The nanobody covers a largely helical surface of an XRE family transcriptional regulator from Enterobacterales, where exposed hydrophobic side chains lie among polar and charged ones. All structures and outcomes here come from computer models, and none has been checked in the lab.

Target sequence: MKNKIEVSSGNVYEDLDLPDSTTMFLKAQLASKITDIIKDNHYTQNQAAEILGIPQSKLSGLMRGQFRGVSELKMMECLLRLGLDVEIVVREQSSEKKSSSLIPRVIFA

Starting nanobody: QVQLVESGGGLVQAGGSLRLSCAASGFISNIVLMAWYRQAPGKEREWVAAIIVFAGEIKYADSVKGRFTISRDNAKNTVYLQMNSLKPEDTAVYYCYVNTHREYWGQGTQVTVSA

The predicted pose of the binder on its target:
Amino acid sequence: MKNKIEVSSGNVYEDLDLPDSTTMFLKAQLASKITDIIKDNHYTQNQAAEILGIPQSKLSGLMRGQFRGVSELKMMECLLRLGLDVEIVVREQSSEKKSSSLIPRVIFA
Amino acid sequence: QVQLVESGGGLVQAGGSLRLSCAASGFISNIVLMAWYRQAPGKEREWVAAIIVFAGEIKYADSVKGRFTISRDNAKNTVYLQMNSLKPEDTAVYYCYVNTHREYWGQGTQVTVSA
Repeated sequence: MKNKIEVSSGNVYEDLDLPDSTTMFLKAQLASKITDIIKDNHYTQNQAAEILGIPQSKLSGLMRGQFRGVSELKMMECLLRLGLDVEIVVREQSSEKKSSSLIPRVIFA
Repeated sequence: QVQLVESGGGLVQAGGSLRLSCAASGFISNIVLMAWYRQAPGKEREWVAAIIVFAGEIKYADSVKGRFTISRDNAKNTVYLQMNSLKPEDTAVYYCYVNTHREYWGQGTQVTVSA
């Protein structure tokens, strides 16, 4: 296993300067994780929708990238219902990230 | 474990062209974005081009606009970087990057542009 050493910012969003997409990038990563768990467990969309407590049509849209109208909090709830633990960790920024990045990151353990 | 493998690098004279390819060794689903980065000796790694899948957008660094084109093959989750009108300043190791809920980096391929 190896990943190349990261030497730029640790946030691809900042690298790409996506001012209107901060929320959407974070949501995209949450939606990607939700989708992977559903596929890895081989749930049907009806089964997954029941677990997540959302309509199947909303789940179908989320899995196809139509998640602009789904809140981050709702996505975190979905992850909890799928058996993941969700924590919010607030830390002081390191000096290496001093260029005014005000964009939260999501880290999946 | 899934790995990204770049290919297509090499030595080329200024003004020439190269096409880089990046293929996954396994399946990667639900891609959020794909990008090419590069790192010249003694410099920080910098992004070059990106496909922002969740927004349906393609972006380029100013230094490569009009010369480089990023594209993908949806069937194979393969990303390409067509590099035209190459300059010695484009000399670097080029890295493929894929984001999902995880980050995937390739091992890099050397591009050397001689004067």

Numbering is sequential along each chain, with no antibody scheme applied. Mutations are always in the nanobody, and each variant is compared with the template, the best design up to that point.

The first variant combines N30F and T100L. Asn30, in CDR1, lies against the target's Ser32 and Thr35 and hydrogen bonds to Ser32 and Asp36, while Thr100, in CDR3, only grazes the target. Predicted binding is essentially unchanged. The nanobody shifts and Phe30 meets target Ala31, Met63, Gly65 and Phe67, so new packing may just offset the lost hydrogen bonds.

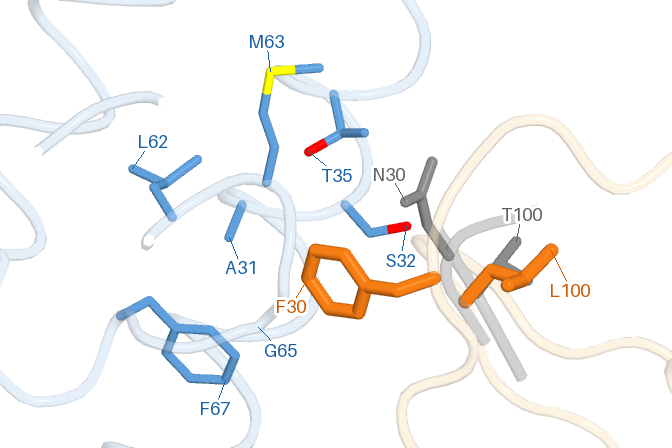
N30F and T100L near target Ser32, Met63 and Phe67, with old side chains gray, new ones orange and target residues blue. These views use one predicted model apiece and draw its polar contacts as dashes; a bond that most other predictions lack is treated as absent in the text.

Next come S29T and A50K. Ser29 in CDR1 hydrogen bonds to target Asp36, and Ala50 in CDR2 rests against target Leu16. The pair underperforms in silico. No reliable binding mode emerges, though a lysine would plausibly be hard to bury against a leucine.

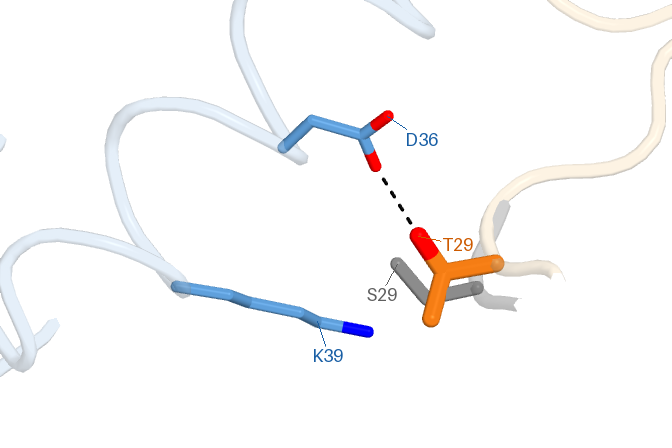
S29T beside target Asp36 and Lys39.

F54Y adds a hydroxyl to a CDR2 ring that contacts target Ser21, Met24 and Phe25, and T100I enlarges the peripheral threonine. This variant comes out behind in the prediction, with a placement too uncertain to explain why.

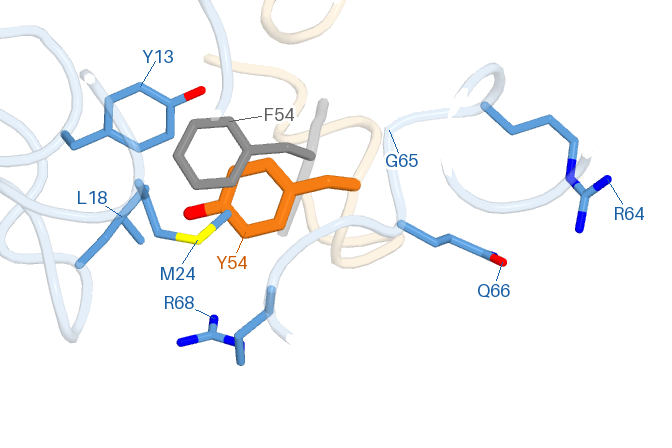
F54Y with target Tyr13, Met24 and Gln66.

N30R and A50Q replace the asparagine bonded to target Ser32 and Asp36 and the alanine against target Leu16. The combination is predicted to be tolerated, without a gain. Its pose is unreliable, so this is weak evidence that either residue fits.

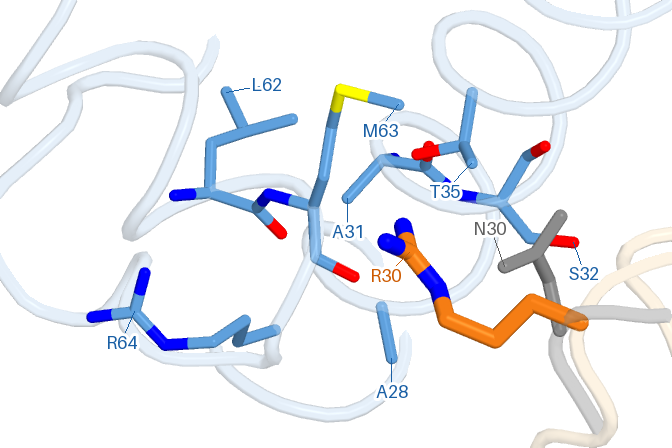
N30R overlaid on the earlier pose, near target Ser32, Thr35 and Met63.

V32R and I52E alter two hydrophobic contacts: CDR1 Val32 with target Phe25 and Ala28, and CDR2 Ile52 with target Leu18. Predicted binding is reduced. The model cannot settle on a complex, perhaps because charged groups shed water at a cost that these nonpolar partners cannot repay.

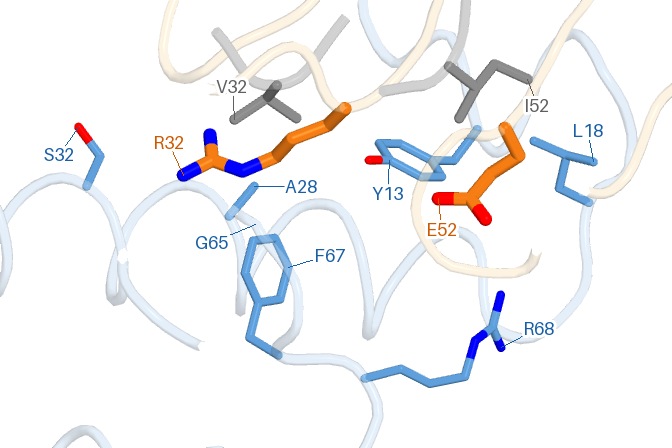
V32R and I52E with target Leu18, Ala28 and Phe67.

K59W is paired with T100Q at the lightly engaged CDR3 site. Lys59, in CDR2, hydrogen bonds to the backbone of target Leu16 and Asp17 and leans on Leu18. The mutations are predicted to be damaging. There is no dependable pose, but tryptophan seems unlikely to reproduce the bonds made by lysine's flexible tip.

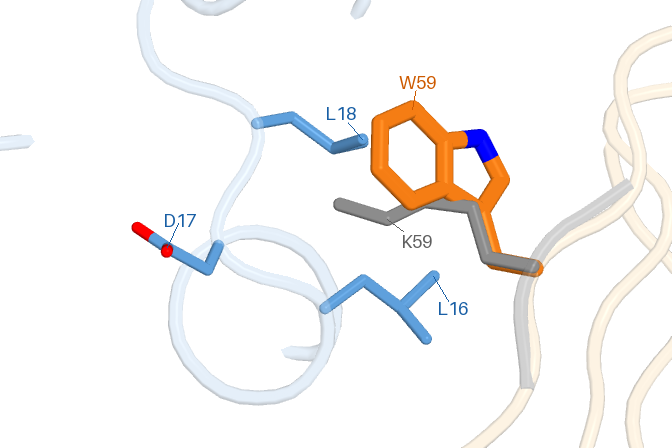
K59W overlaid on the earlier pose, beside target Leu16, Asp17 and Leu18.

L33K changes a CDR1 leucine nestled against target Val12 and Leu16, while F54L removes the ring next to target Met24 and Phe25. The variant underperforms in silico and cannot be placed with confidence. A charge on that hydrophobic patch is a reasonable suspect.

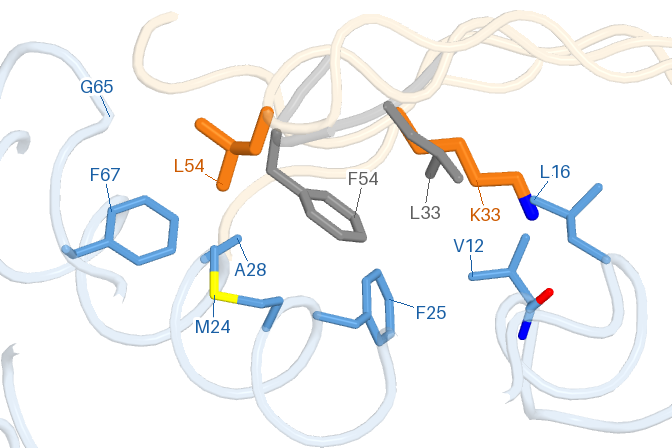
L33K and F54L overlaid on the earlier pose, near target Val12, Leu16 and Phe25.

With V32F and A50Y, aromatic rings replace the valine at target Phe25 and Ala28 and the alanine at target Leu16. Together they come out behind in the prediction. The geometry is unresolved, although crowding at either site could be responsible.

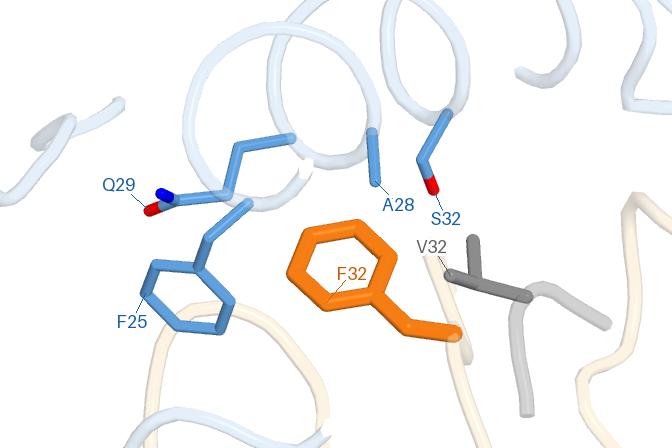
V32F beside target Phe25, Ala28 and Gln29.

N30L swaps the asparagine at target Ser32, Thr35 and Asp36 for a nonpolar residue of similar size. It comes with M34L, at a CDR1 position with no lasting target contact. Predicted binding is improved, and this becomes the template. Leu30 keeps the backbone hydrogen bond to target Ser32 and gives up Asp36 for contacts with Ala31, Gly65 and Phe67. That packing may explain the gain, though Leu34, still away from the target, could help by shaping the loop.

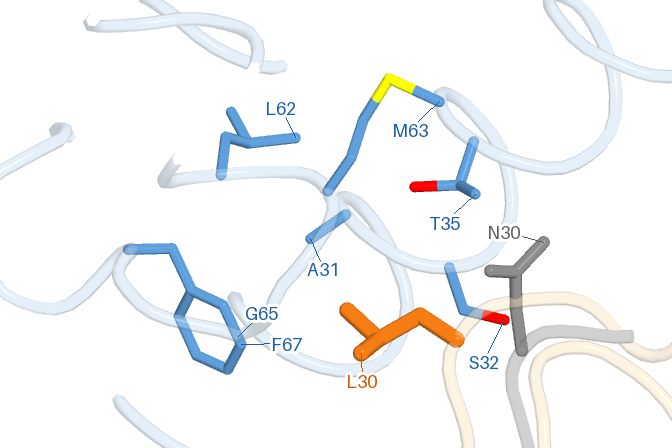
N30L among target Ala31, Ser32, Gly65 and Phe67.

L30R replaces that newly packed leucine, and T100K changes a threonine whose backbone now bonds to target Gln29. The variant falls far behind in the prediction. No convincing complex forms; lost leucine packing may contribute, but the two positive charges cannot be judged separately.

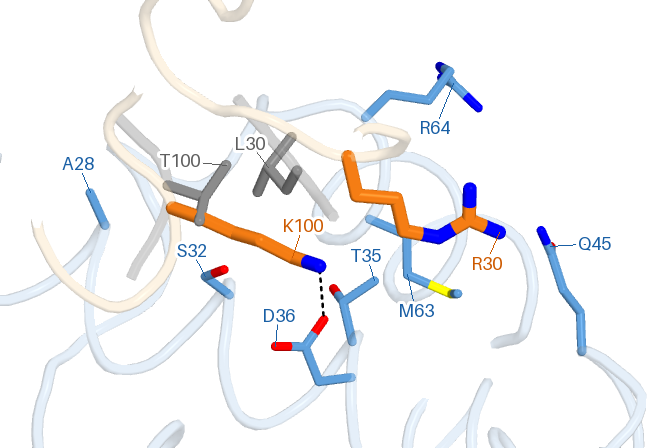
L30R and T100K near target Ser32, Asp36 and Met63.

T100S trims the same threonine by target Gln29, and E103P replaces a CDR3 glutamate that just brushes target Val12. Predicted binding is reduced, and the pose is uncertain. Proline restricts the backbone, so it may distort the loop.

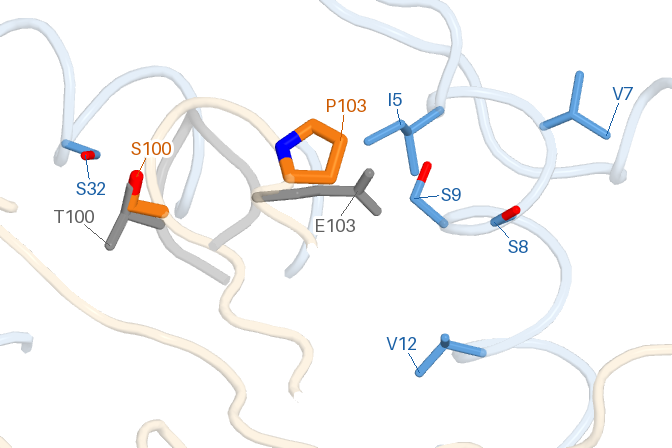
T100S and E103P near target Ser8, Val12 and Ser32.

L30T and I52V shorten the leucine at target Ala31, Gly65 and Phe67 and the isoleucine at target Leu18. Both together are predicted to be tolerated, and the template stays. In a shifted pose, Val52 still reaches target Leu18, while Thr30 touches Ser32 and Thr35 and hydrogen bonds to Asp36. Polar contacts apparently can substitute for some packing here.

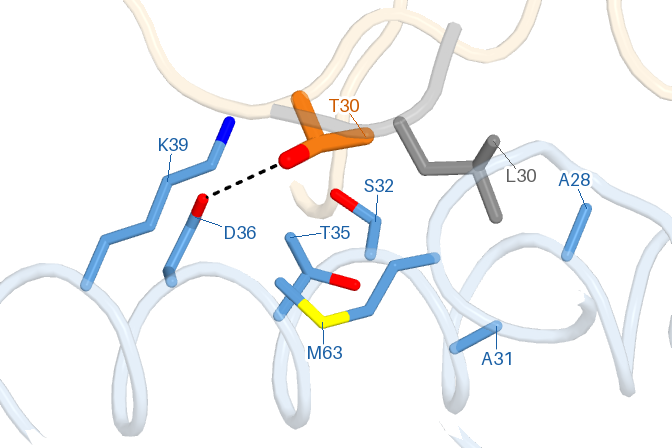
L30T beside target Ser32, Thr35 and Asp36.

L30D changes the same leucine, alongside H101T. His101, in CDR3, hydrogen bonds to target Ser32 and Asp36 and lies against Lys33 and Phe108. This pair is predicted to be severely damaging. Without a trustworthy pose the cause is open, but threonine is probably too short to replace histidine, and Asp30 might repel target Asp36.

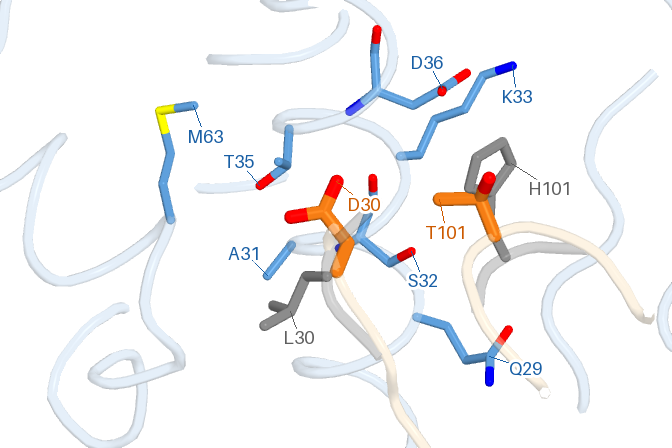
L30D and H101T overlaid on the earlier pose, near target Ser32, Lys33 and Asp36.

L30E again replaces the leucine at target Ala31 and Phe67, this time with A55D, at a CDR2 site that makes no consistent contact. The variant underperforms in silico. The nanobody moves, and Glu30 forms a salt bridge with target Lys39 but loses the hydrophobic contacts, while Asp55 stays unengaged. An exposed ion pair may be poor compensation for that packing.

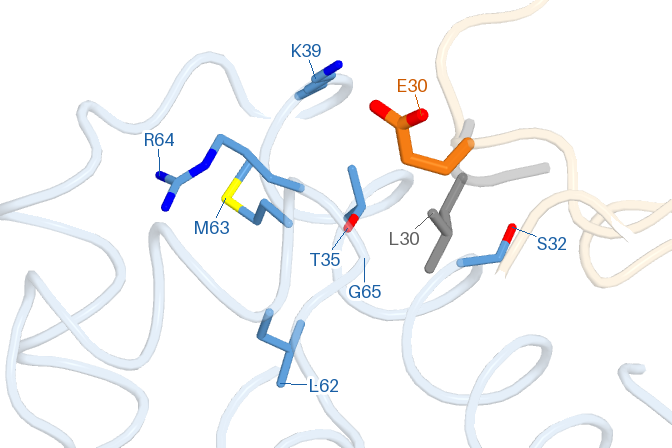
L30E with target Ser32, Lys39 and Met63.

A55D, at that same unengaged site, is then combined with N99M. Asn99, in CDR3, only skims target Tyr13 and Gln29. The variant outperforms the template in silico and replaces it. Met99 fits against target Tyr13, Phe25 and Ala28 in an adjusted pose, and Asp55 still has no steady partner. Flexible methionine suits such an aromatic hollow and is the likelier contributor. Since A55D occurs in both variants, the comparison also points toward L30E as the earlier liability.

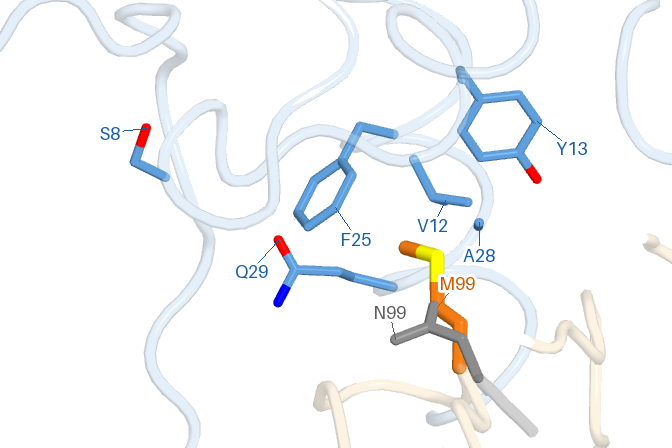
N99M among target Tyr13, Phe25 and Ala28.

L30Y and L33W enlarge two leucines. Leu30 now contacts target Ser32, Thr35 and Met63, and Leu33 contacts target Val12 and Leu16. Predicted binding is sharply reduced. Yet Tyr30 bonds to the backbone of target Met63 and Gly65, and Trp33 reaches Tyr13 and Leu18 as well. These added contacts do not explain the loss, though Met99 parts from target Tyr13, hinting that tryptophan competes for its space.

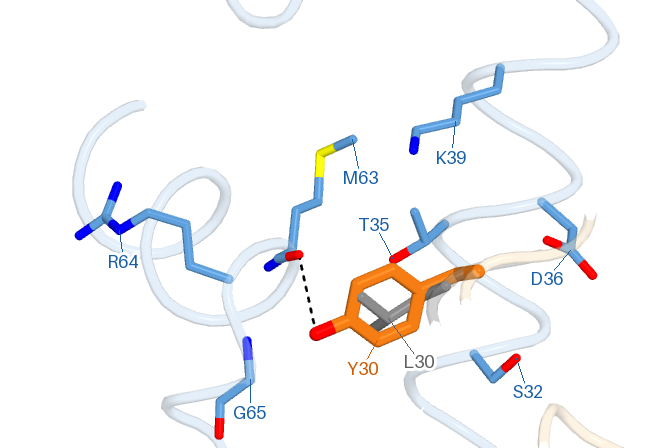
L30Y near target Ser32, Met63 and Gly65.

L30R, replacing the leucine at target Thr35 and Met63, is now joined by Y97F, which removes the hydroxyl from a CDR3 ring against target Val12. The result comes out far behind in the prediction. Phe97 keeps its contact, but Arg30 retains only the backbone bond to target Ser32. Arginine may be unable to match leucine's packing, which would fit its looking neutral only when it replaced asparagine.

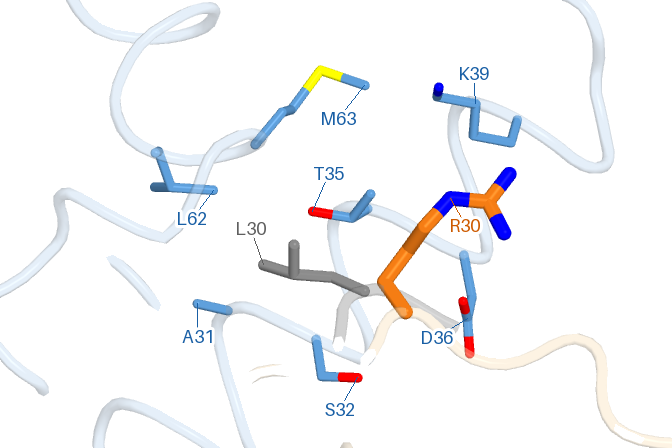
L30R beside target Ser32, Thr35 and Met63.

F54G removes a ring that in this template rests on target Gly65 and Phe67, and R102L replaces a CDR3 arginine at the fringe of target Phe108. The pair is predicted to be advantageous and becomes the template. Gly54 makes a backbone hydrogen bond to target Gln66, while Leu102 remains marginal. Glycine may let CDR2 approach more closely, although removing the arginine's charge could also matter.

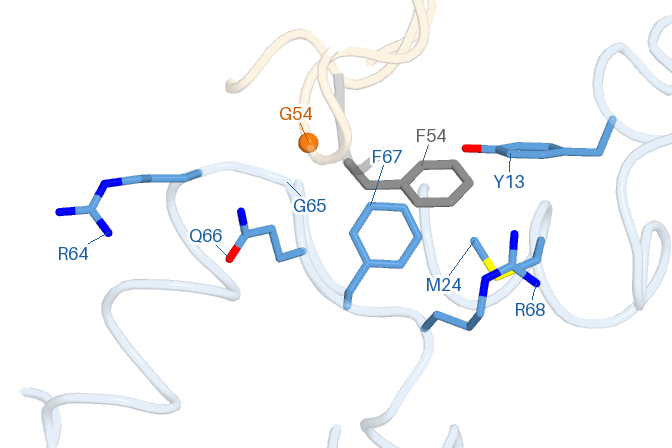
F54G near target Gly65, Gln66 and Phe67.

G54F puts the ring back on the residue bonded to target Gln66. It accompanies H101Y, which replaces the histidine bonded to target Asp36 and set against Gln29, Ser32, Lys33 and Phe108. Predicted binding is reduced. Phe54 touches target Gly65 and Gln66 without the backbone bond, and Tyr101 keeps the packing but no longer hydrogen bonds to Asp36. Either loss could account for the drop.

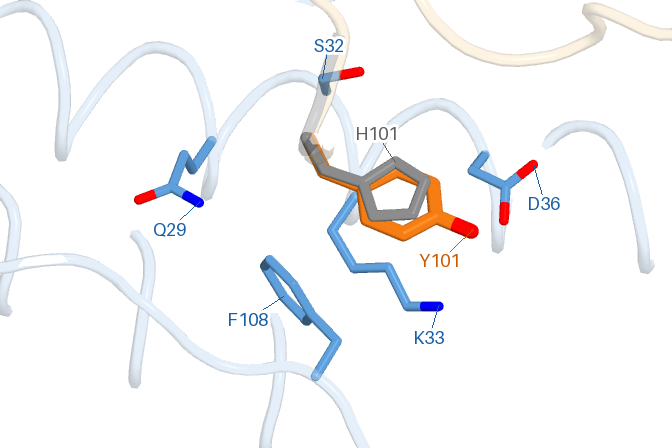
H101Y among target Gln29, Lys33, Asp36 and Phe108.

The best design overall carries N30L, M34L, F54G, A55D, N99M and R102L. It far outperforms the starting nanobody in silico, and its interface is modelled with confidence.

Final nanobody: QVQLVESGGGLVQAGGSLRLSCAASGFISLIVLLAWYRQAPGKEREWVAAIIVGDGEIKYADSVKGRFTISRDNAKNTVYLQMNSLKPEDTAVYYCYVMTHLEYWGQGTQVTVSA

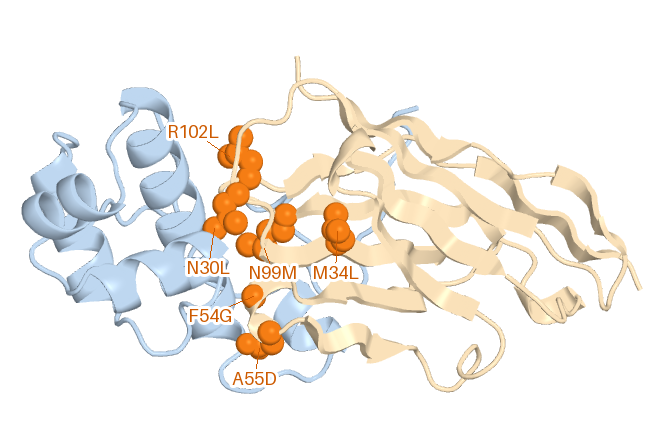
The final complex, with the target pale blue, the nanobody pale orange and side chains that differ from the start as orange spheres.

For this target, the predictions favor small or medium nonpolar side chains over its hydrophobic surface. The nanobody's Leu33, Ala50 and Ile52 cover target Val12, Tyr13, Leu16 and Leu18, while its Val32 meets target Ala28 and Phe67 and its Met99 fills the space by target Tyr13, Phe25 and Ala28. At nanobody position 30, leucine suits the surface around target Thr35 and Met63, and threonine appears acceptable.

The favored design also keeps specific polar contacts: nanobody Ser29 and His101 with target Asp36, framework Tyr37 and Trp47 with target Asp15, Lys59 with the target's Leu16 backbone, and Glu103 with target Arg105. Glycine at nanobody position 54 accompanies a backbone bond to target Gln66.

The predictions argue against charges at nanobody positions 30, 32, 33, 50 and 52, bulky aromatics at 32, 33 and 50, proline at 103, and replacing Lys59 or His101. Because every variant changes two residues, these preferences are inferences about individual positions.